Scientist: The target is a restriction endonuclease type IV Mrr domain-containing protein from Rhodobacterales: MKNVFLARRIVRLIEGAKINVTTEAASHSAIAALLAAQGMDVRSEVRLSAKSRVDLMVETIAIEVKTGHRRADILRQIKRYSEIDEVSEVILATAIAFPKSIKELGGKKLHIASLSRGWL

The starting minibinder is: MSRKDRIMARYRELRPESEAARDAYDVLEMLLELVFEDGEIVDLSGALHLDDPEVAAFHRRAFAIFREEGVPAEYDGSAESIRRALERLRELR

Backbone model:
């Protein structure tokens, strides 16, 4: 229950903001600053295994930022995060169209935050 | 051109007729790409809107493509029939 409310709040904050999407690094920094301003303990570049590094984490929520990859490549990567015990939920922050009907990966919740919506 | 290339080309010519069918199109496209590229079957059955009649009609058209290309695939409206089709598609050379 605790992480369910937190993840939804993070998604709303991301979607409501004008996030710079010119590079993934700019998006990472903007999102980290946005969440830190809300009092969240945001960790960047979190290594969760020898082969998995997550862009941002808040508590056990993994946040991955993707601005220009194929959807199958994105799915491949976020599925790996969902398989890690330390991750309870996954947020995909993306500028590309991604099916929002995908609510779950590996029994863990997936949230999709549009990086383009704040610019409309 | 390989059988999987023909399947993908024909699949991408399908025209989903509703928002739910377009979502199912995008989901199944990703599943096909992962199967053909990686041999990996990912369970996204919750995303497929299986109770929507326009999605069911779309899946029947996709399965017809698989059968016309020689893949034994029978759609019965269930997530299991989709998983089984993906298993058969994984076996293509």
């Amino acid at each position: 229950m605790k992480n369910v409310f937190l993840a939804r709040r993070i998604v709303r904050l991301i979607e409501g903001a004008k996030i710079n999407v010119t590079t993934e690094a700019a998006s990472h920094s903007a999102i980290a600053a946005l969440l830190a301003a809300q009092g969240m303990d945001v960790r960047s570049e979190v290594r969760l295994s020898a082969k998995s590094r997550v862009d941002l984490m808040v508590e056990t929520i993994a946040i991955e930022v993707k601005t220009g990859h194929r959807r199958a490549d994105i799915l491949r990567q976020i599925k790996r995060y969902s398989e890690i015990d330390e991750v309870s939920e996954v947020i995909l922050a993306t500028a590309i169209a991604f099916p929002k009907s995908i609510k779950e990966l590996g029994g863990k919740k997936l949230h999709i935050a549009s990086l383009s919506r704040g610019w409309l | 051109m390989s059988r999987k290339d023909r399947i993908m080309a024909r699949y991408r010519e399908l025209r989903p007729e509703s928002e739910a069918a377009r979502d199912a199109y995008d989901v199944l496209e990703m599943l096909l790409e992962l199967v053909f590229e990686d041999g990996e079957i990912v369970d996204l059955s919750g995303a497929l809107h299986l109770d929507d009649p326009e999605v069911a009609a779309f899946h029947r058209r996709a399965f017809a493509i698989f059968r016309e290309e020689g893949v034994p695939a029978e759609y019965d409206g269930s997530a299991e029939s989709i998983r089984r089709a993906l298993e058969r598609l994984r076996e293509l050379r």

Colleague: All structures and outcomes here are computed, so each verdict rests on a modelled interface rather than an experiment.

Scientist: What does Glu37→Trp/Val42→Tyr do to the binder?

Colleague: It is expected to hurt. Glu37, on the binder's second helix, forms salt bridges with target Arg70 and Arg76, whereas tryptophan finds no lasting partner. In the following loop, Tyr42 keeps valine's contact with target Lys79 and also reaches Leu75. That extra packing probably cannot repay two lost charge pairs. The starting sequence remains the working design.

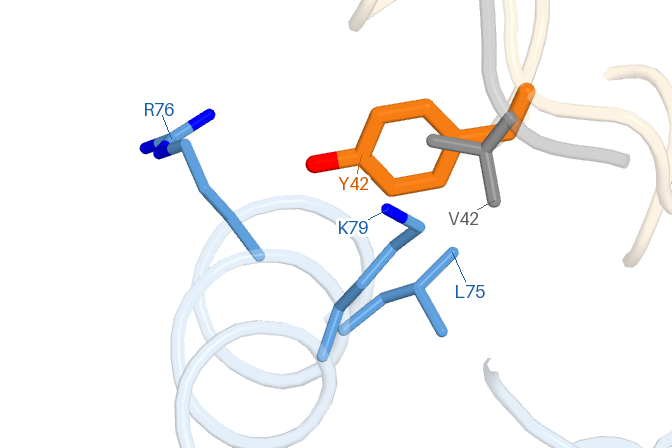
Val42→Tyr beside target Leu75, Arg76 and Lys79, with the old side chain gray, the new one orange and the target's residues blue. These views use one predicted model apiece and draw its polar contacts as dashes; the description keeps to bonds found in a majority of the models.

Scientist: What about Asp23→Met/Val27→Ala/Ala47→Glu?

Colleague: Predicted affinity decreases sharply, and the binder sits differently. On the second helix, Met23 gives up aspartate's hydrogen bond to target Ser101, while Ala27 only grazes target Ile102, where valine rested against both it and Pro99. In the loop, Glu47 trades alanine's contacts with target Ser101 and Ile102 for Lys79, Leu105 and the Gly106 backbone. These new partners apparently cannot replace the original grip.

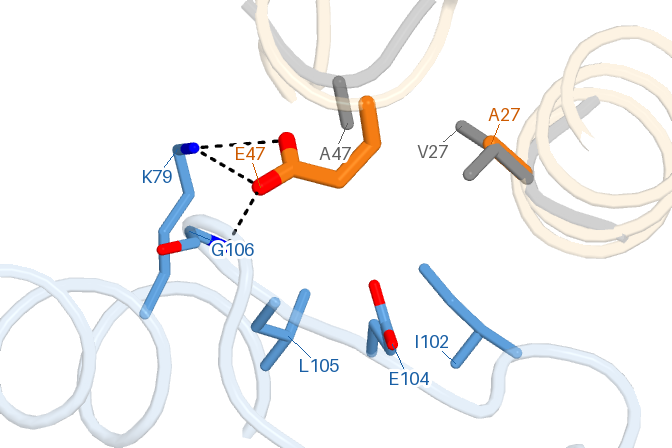
Ala47→Glu and Val27→Ala near target Lys79, Ile102, Glu104, Leu105 and Gly106, with the old binder overlaid on the new placement.

Scientist: And Asp23→Phe/Val27→Ala/Glu37→Asp?

Colleague: This mutant is expected to be a much weaker binder. It has no reliable placement, so I can only reason from the old contacts. Phenylalanine cannot make Asp23's hydrogen bond, alanine offers less nonpolar surface than Val27, and Asp37 may be too short to reach both target arginines.

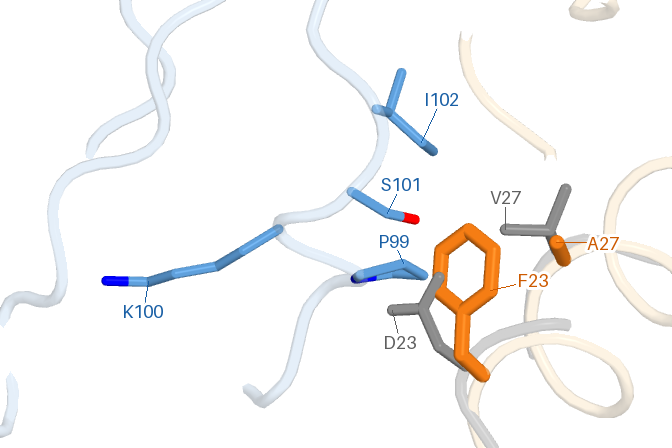
Asp23→Phe and Val27→Ala near target Pro99, Lys100, Ser101 and Ile102, with the mutant overlaid on the earlier placement.

Scientist: How does Met30→Glu/Glu33→Leu/Ala47→His fare?

Colleague: It is expected to hurt badly. Again the binder's position is uncertain. Met30 normally lies against target Arg71, Leu75, Phe98 and Pro99, a largely nonpolar patch where burying a charge would probably be costly. Leu33 also cannot keep glutamate's salt bridge to target Arg70, and His47 adds bulk where alanine meets target Ser101.

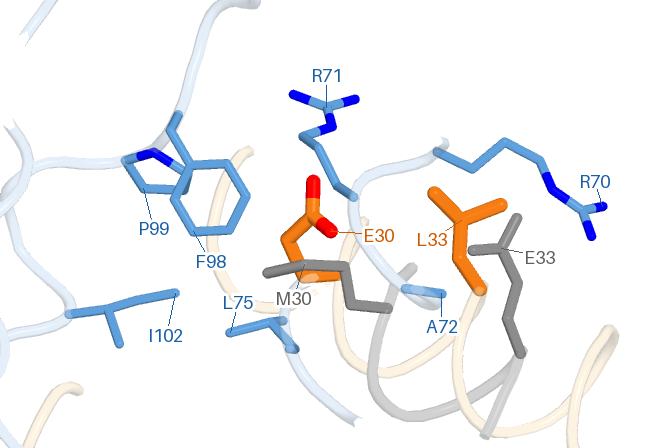
Met30→Glu and Glu33→Leu beside target Arg70, Arg71, Ala72, Leu75, Phe98, Pro99 and Ile102.

Scientist: What happens with Asp5→Arg/Leu44→Ala/Ala47→Arg?

Colleague: Predicted affinity decreases. Position 5, on the first helix, has no steady hold on the target either way. Ala44 still touches target Ile102, though with a smaller side chain than leucine. Arg47 merely brushes target Ser101, losing alanine's backbone hydrogen bond there and its contact with Ile102. Binder Glu37 also lets go of target Arg76. A looser loop is a plausible cause.

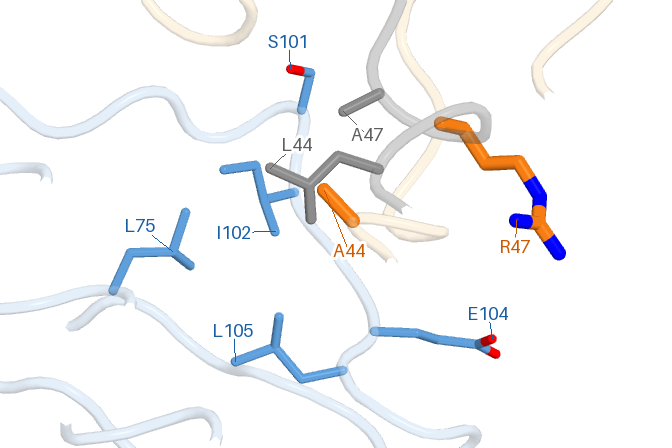
Leu44→Ala and Ala47→Arg near target Leu75, Ser101, Ile102, Glu104 and Leu105.

Scientist: Suppose the binder has Met30→Phe/Leu34→Tyr/Asp38→Ser.

Colleague: Then it is expected to bind far more weakly. No dependable arrangement emerges. Met30 and Leu34, a helical turn apart, both contact target Leu75, and two rigid rings may not fit in their place. Serine also removes the charge that pairs Asp38 with target Arg76.

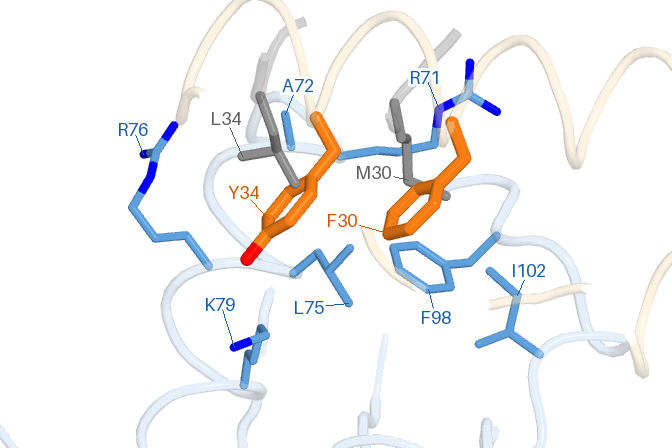
Met30→Phe and Leu34→Tyr beside target Arg71, Ala72, Leu75, Arg76, Lys79, Phe98 and Ile102.

Scientist: What is the prediction for Glu29→Pro/Glu37→Ala?

Colleague: A large decrease in predicted affinity. Glu29 pairs with target Arg71, and Glu37 with Arg70 and Arg76, but neither replacement keeps a steady contact. Binder Glu40 loses its bridge to target Lys79 as well. Proline lacks the amide hydrogen needed within a helix, so distortion may add to the cost of the missing charges.

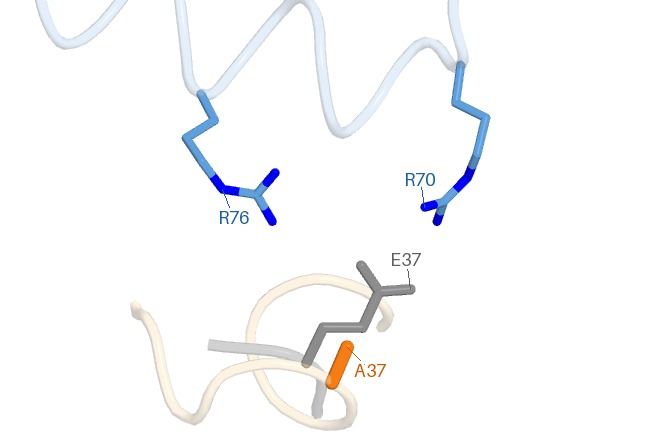
Glu37→Ala beside target Arg70 and Arg76.

Scientist: How about Glu29→Leu/Leu34→Ile/Ala47→Gly?

Colleague: This mutant is expected to be a stronger binder, and it becomes the working design. Ile34 keeps leucine's contacts with target Leu75 and Arg76 and adds Ala72. Gly47 exchanges alanine's contacts for a backbone-to-backbone hydrogen bond with target Lys103, perhaps because glycine lets the loop bend more freely. Binder Asp23 gains hydrogen bonds to the backbone of target Lys100 and Ser101, and binder Glu37 no longer sits near the like-charged target Asp73. Leu29 hardly reaches target Arg71, so that salt bridge seems dispensable here. No single substitution can take the credit.

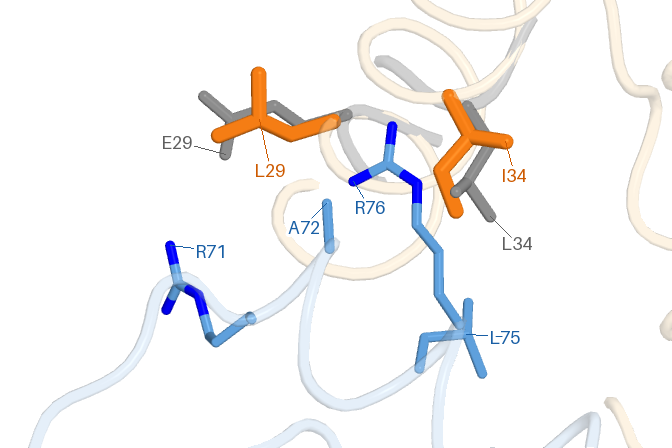
Leu34→Ile and Glu29→Leu beside target Arg71, Ala72, Leu75 and Arg76.

Scientist: On that background, what does Asp26→Phe/Glu40→Trp/Leu48→Val do?

Colleague: It is expected to hurt. Phe26 lies against target Ala97, Phe98 and Pro99 but forfeits aspartate's salt bridge to Arg71. In the loop, Trp40 replaces a bridge to target Lys79 with packing against Leu75, Arg76 and Lys79, and Val48 loses leucine's contact with target Ile102. The binder shifts, and its Val27 leaves Ile102 too. The rings seem to gain contacts at the expense of the existing fit.

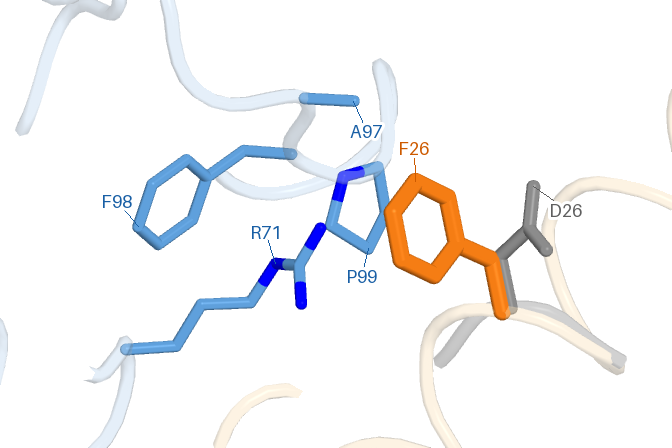
Asp26→Phe near target Arg71, Ala97, Phe98 and Pro99, with the old binder overlaid on the new placement.

Scientist: And Ile34→Leu/Leu44→Ala/Ile65→Gln?

Colleague: Predicted affinity decreases steeply. The contacts at the substituted positions don't explain it: Leu34 touches the same target residues as isoleucine, Ala44 still meets target Ile102, and position 65, on the third helix, has no steady target contact. Elsewhere, binder Gly47 loses its bond to target Lys103, and binder Leu48 leaves Ile102. Possibly Leu44 or Ile65 supports the binder's own structure.

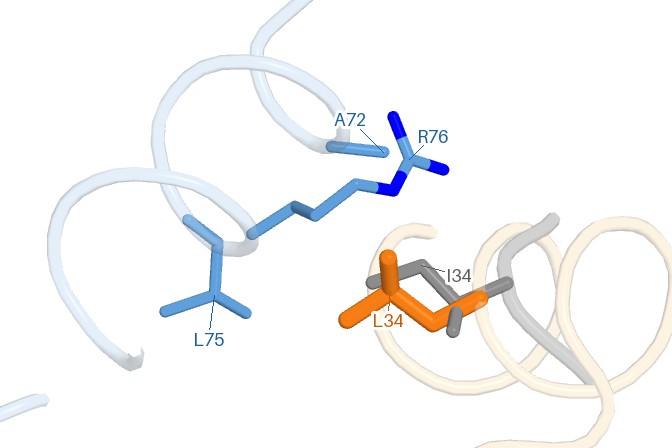
Ile34→Leu beside target Ala72, Leu75 and Arg76.

Scientist: What comes of Glu37→Arg/Leu44→Met/Gly47→Phe?

Colleague: A much weaker binder is expected. Arg37 abandons glutamate's two salt bridges and lies near target Arg71, which should repel it. Met44 loses leucine's hold on target Ile102, while Phe47 touches target Leu75 and Leu105 in place of glycine's backbone bond. The binder moves, and its Asp23 and Glu33 lose polar contacts too. Charge reversal and added loop bulk may both contribute.

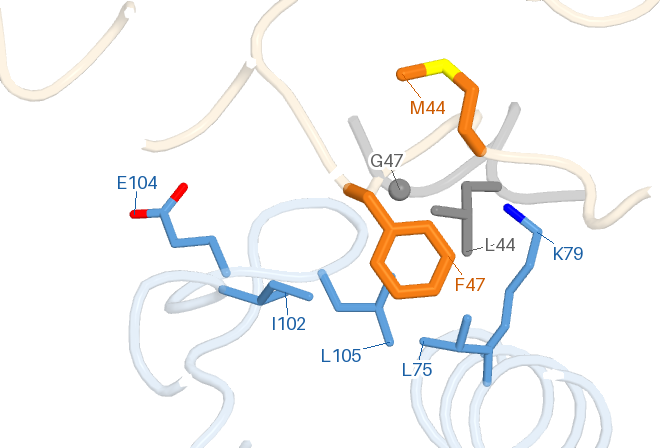
Gly47→Phe and Leu44→Met near target Leu75, Lys79, Ile102, Glu104 and Leu105, with the old binder overlaid on the new placement.

Scientist: What about His49→Gln/Leu50→Val?

Colleague: That is expected to help, and both substitutions enter the working design. In the binder's loop, His49 only skims target Ser101 and Lys103, whereas Gln49 settles against both and forms a backbone-to-backbone hydrogen bond with Ser101. Binder Gly47 adds a similar bond to target Glu104. Since these bonds use main-chain atoms, I infer that the two loops line up better. Position 50 has no steady target contact before or after, but Val50 could still shape the loop.

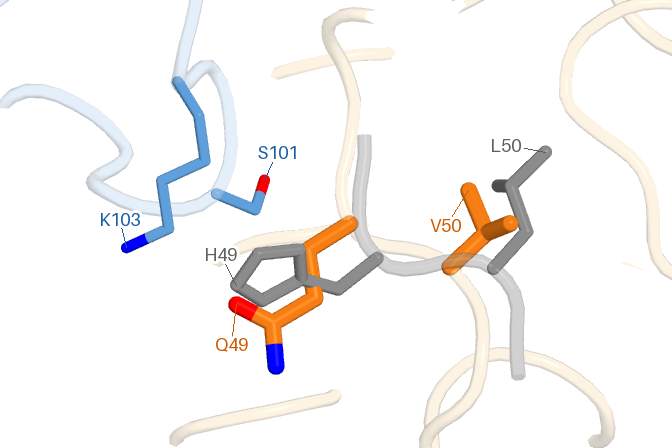
His49→Gln and Leu50→Val near target Ser101 and Lys103.

Scientist: How does Asp23→Asn/Met30→Leu/Val42→Ile compare with that?

Colleague: Its predicted affinity decreases greatly. Asn23 still touches target Ser101 but loses aspartate's hydrogen bonds to it and Lys100. Leu30 keeps target Arg71, Phe98 and Pro99 while giving up Ala72 and Leu75, and Ile42 moves from target Lys79 onto those two. The binder slides, breaking the bridges from its Asp26 to target Arg71 and its Glu33 to target Arg70. Aspartate's charge and methionine's flexible reach may both matter.

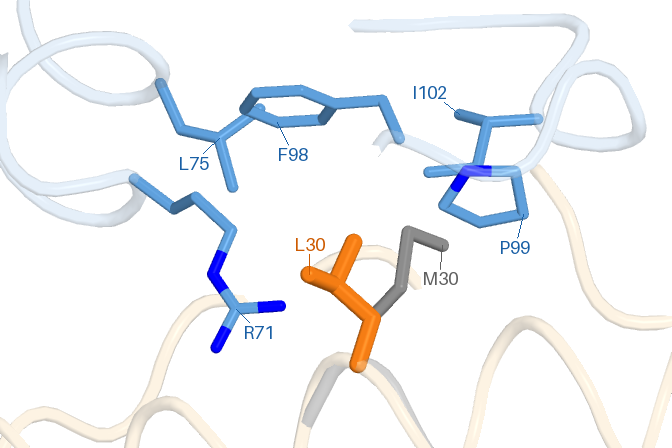
Met30→Leu near target Arg71, Leu75, Phe98, Pro99 and Ile102, with the old binder overlaid on the new placement.

Scientist: And Asp23→Val/Leu48→Ile?

Colleague: This pair is expected to hurt considerably. Val23 touches target Ser101, but its side chain cannot form aspartate's hydrogen bonds. Ile48 loses leucine's contacts with target Ser101 and Ile102, perhaps because branching close to the backbone suits this spot poorly, as valine also suggests. The binder shifts, and its Asp26 again parts from target Arg71.

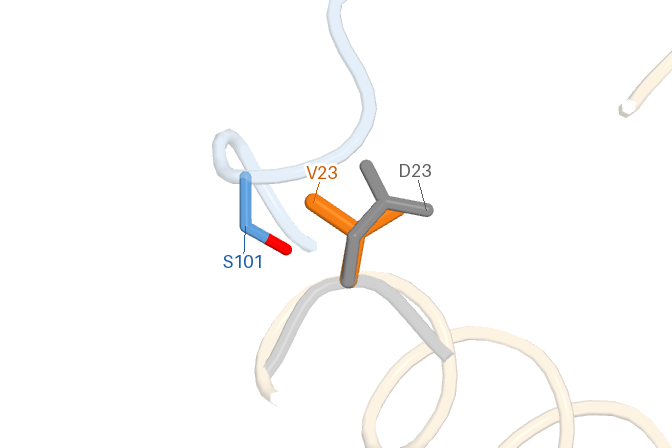
Asp23→Val beside target Ser101, with the old binder overlaid on the new placement.

Scientist: What does Ile34→Tyr/Gly47→Asn/Leu48→Val give?

Colleague: The mutant is expected to be a far weaker binder. Tyr34 retains target Arg76 but loses isoleucine's contacts with Ala72 and Leu75. Asn47 touches target Ile102 and still hydrogen-bonds to the backbone of Lys103 and Glu104, yet Val48 loses leucine's contacts and binder Gln49 its bond to target Ser101. Both helix and loop appear to fit less closely.

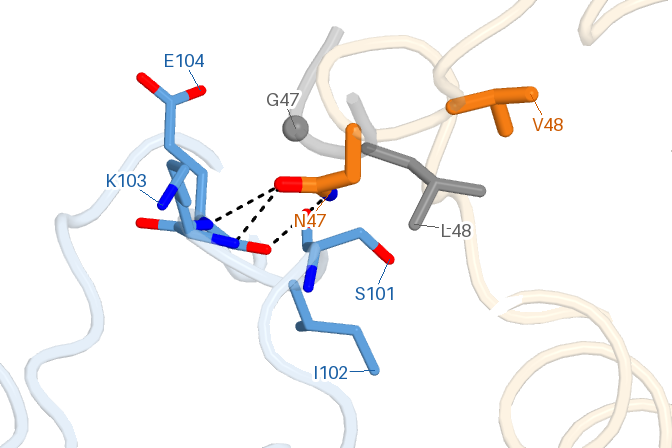
Gly47→Asn and Leu48→Val beside target Ser101, Ile102, Lys103 and Glu104.

Scientist: What about Val27→Gly/Ile34→Tyr?

Colleague: Predicted affinity decreases markedly, and the binder has no trustworthy placement. Glycine removes the side chain that meets target Pro99 and Ile102, and it tends to destabilize helices. Tyrosine may be too bulky for isoleucine's place against target Ala72, Leu75 and Arg76, in keeping with the other Tyr34 mutants.

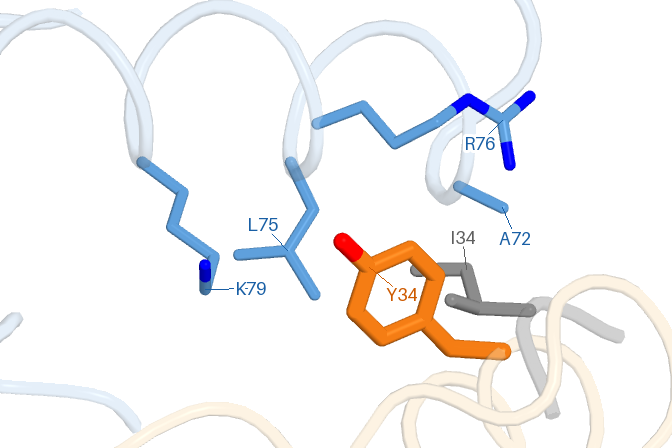
Ile34→Tyr beside target Ala72, Leu75, Arg76 and Lys79.

Scientist: Which design is best overall?

Colleague: The working design, carrying Glu29→Leu/Leu34→Ile/Ala47→Gly/His49→Gln/Leu50→Val. Its interface is confidently modelled, and it is expected to be a much stronger binder than the start. Its sequence is: MSRKDRIMARYRELRPESEAARDAYDVLLMLLEIVFEDGEIVDLSGGLQVDDPEVAAFHRRAFAIFREEGVPAEYDGSAESIRRALERLRELR

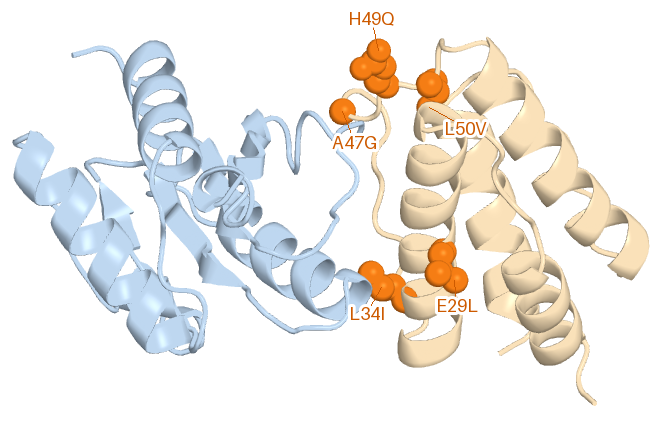
The final complex, with the target pale blue, the binder pale orange and side chains that differ from the start as orange spheres.

Scientist: So what does this target want from a binder?

Colleague: The predictions favor a helix with a nonpolar center and acidic flanks. Binder Val27, Met30 and Ile34 cover target Ala72, Leu75, Phe98, Pro99 and Ile102 with moderately sized side chains. Binder Asp26, Glu33, Glu37 and Asp38 pair with target Arg70, Arg71 and Arg76, while binder Asp23 hydrogen-bonds to target Lys100 and Ser101.

They also favor a binder loop that follows the target's backbone. Gly47 and Gln49 bond to target Ser101, Lys103 and Glu104, while leucines at 44 and 48 meet target Ile102 and Val42 meets target Lys79.

Because every mutant combines substitutions, the warnings are patterns rather than isolated effects. The predictions argue against replacing the binder's Asp23, Met30 or Glu37, shrinking its Val27 or Leu44, and putting tyrosine at 34, a large side chain at 47, or valine or isoleucine at 48.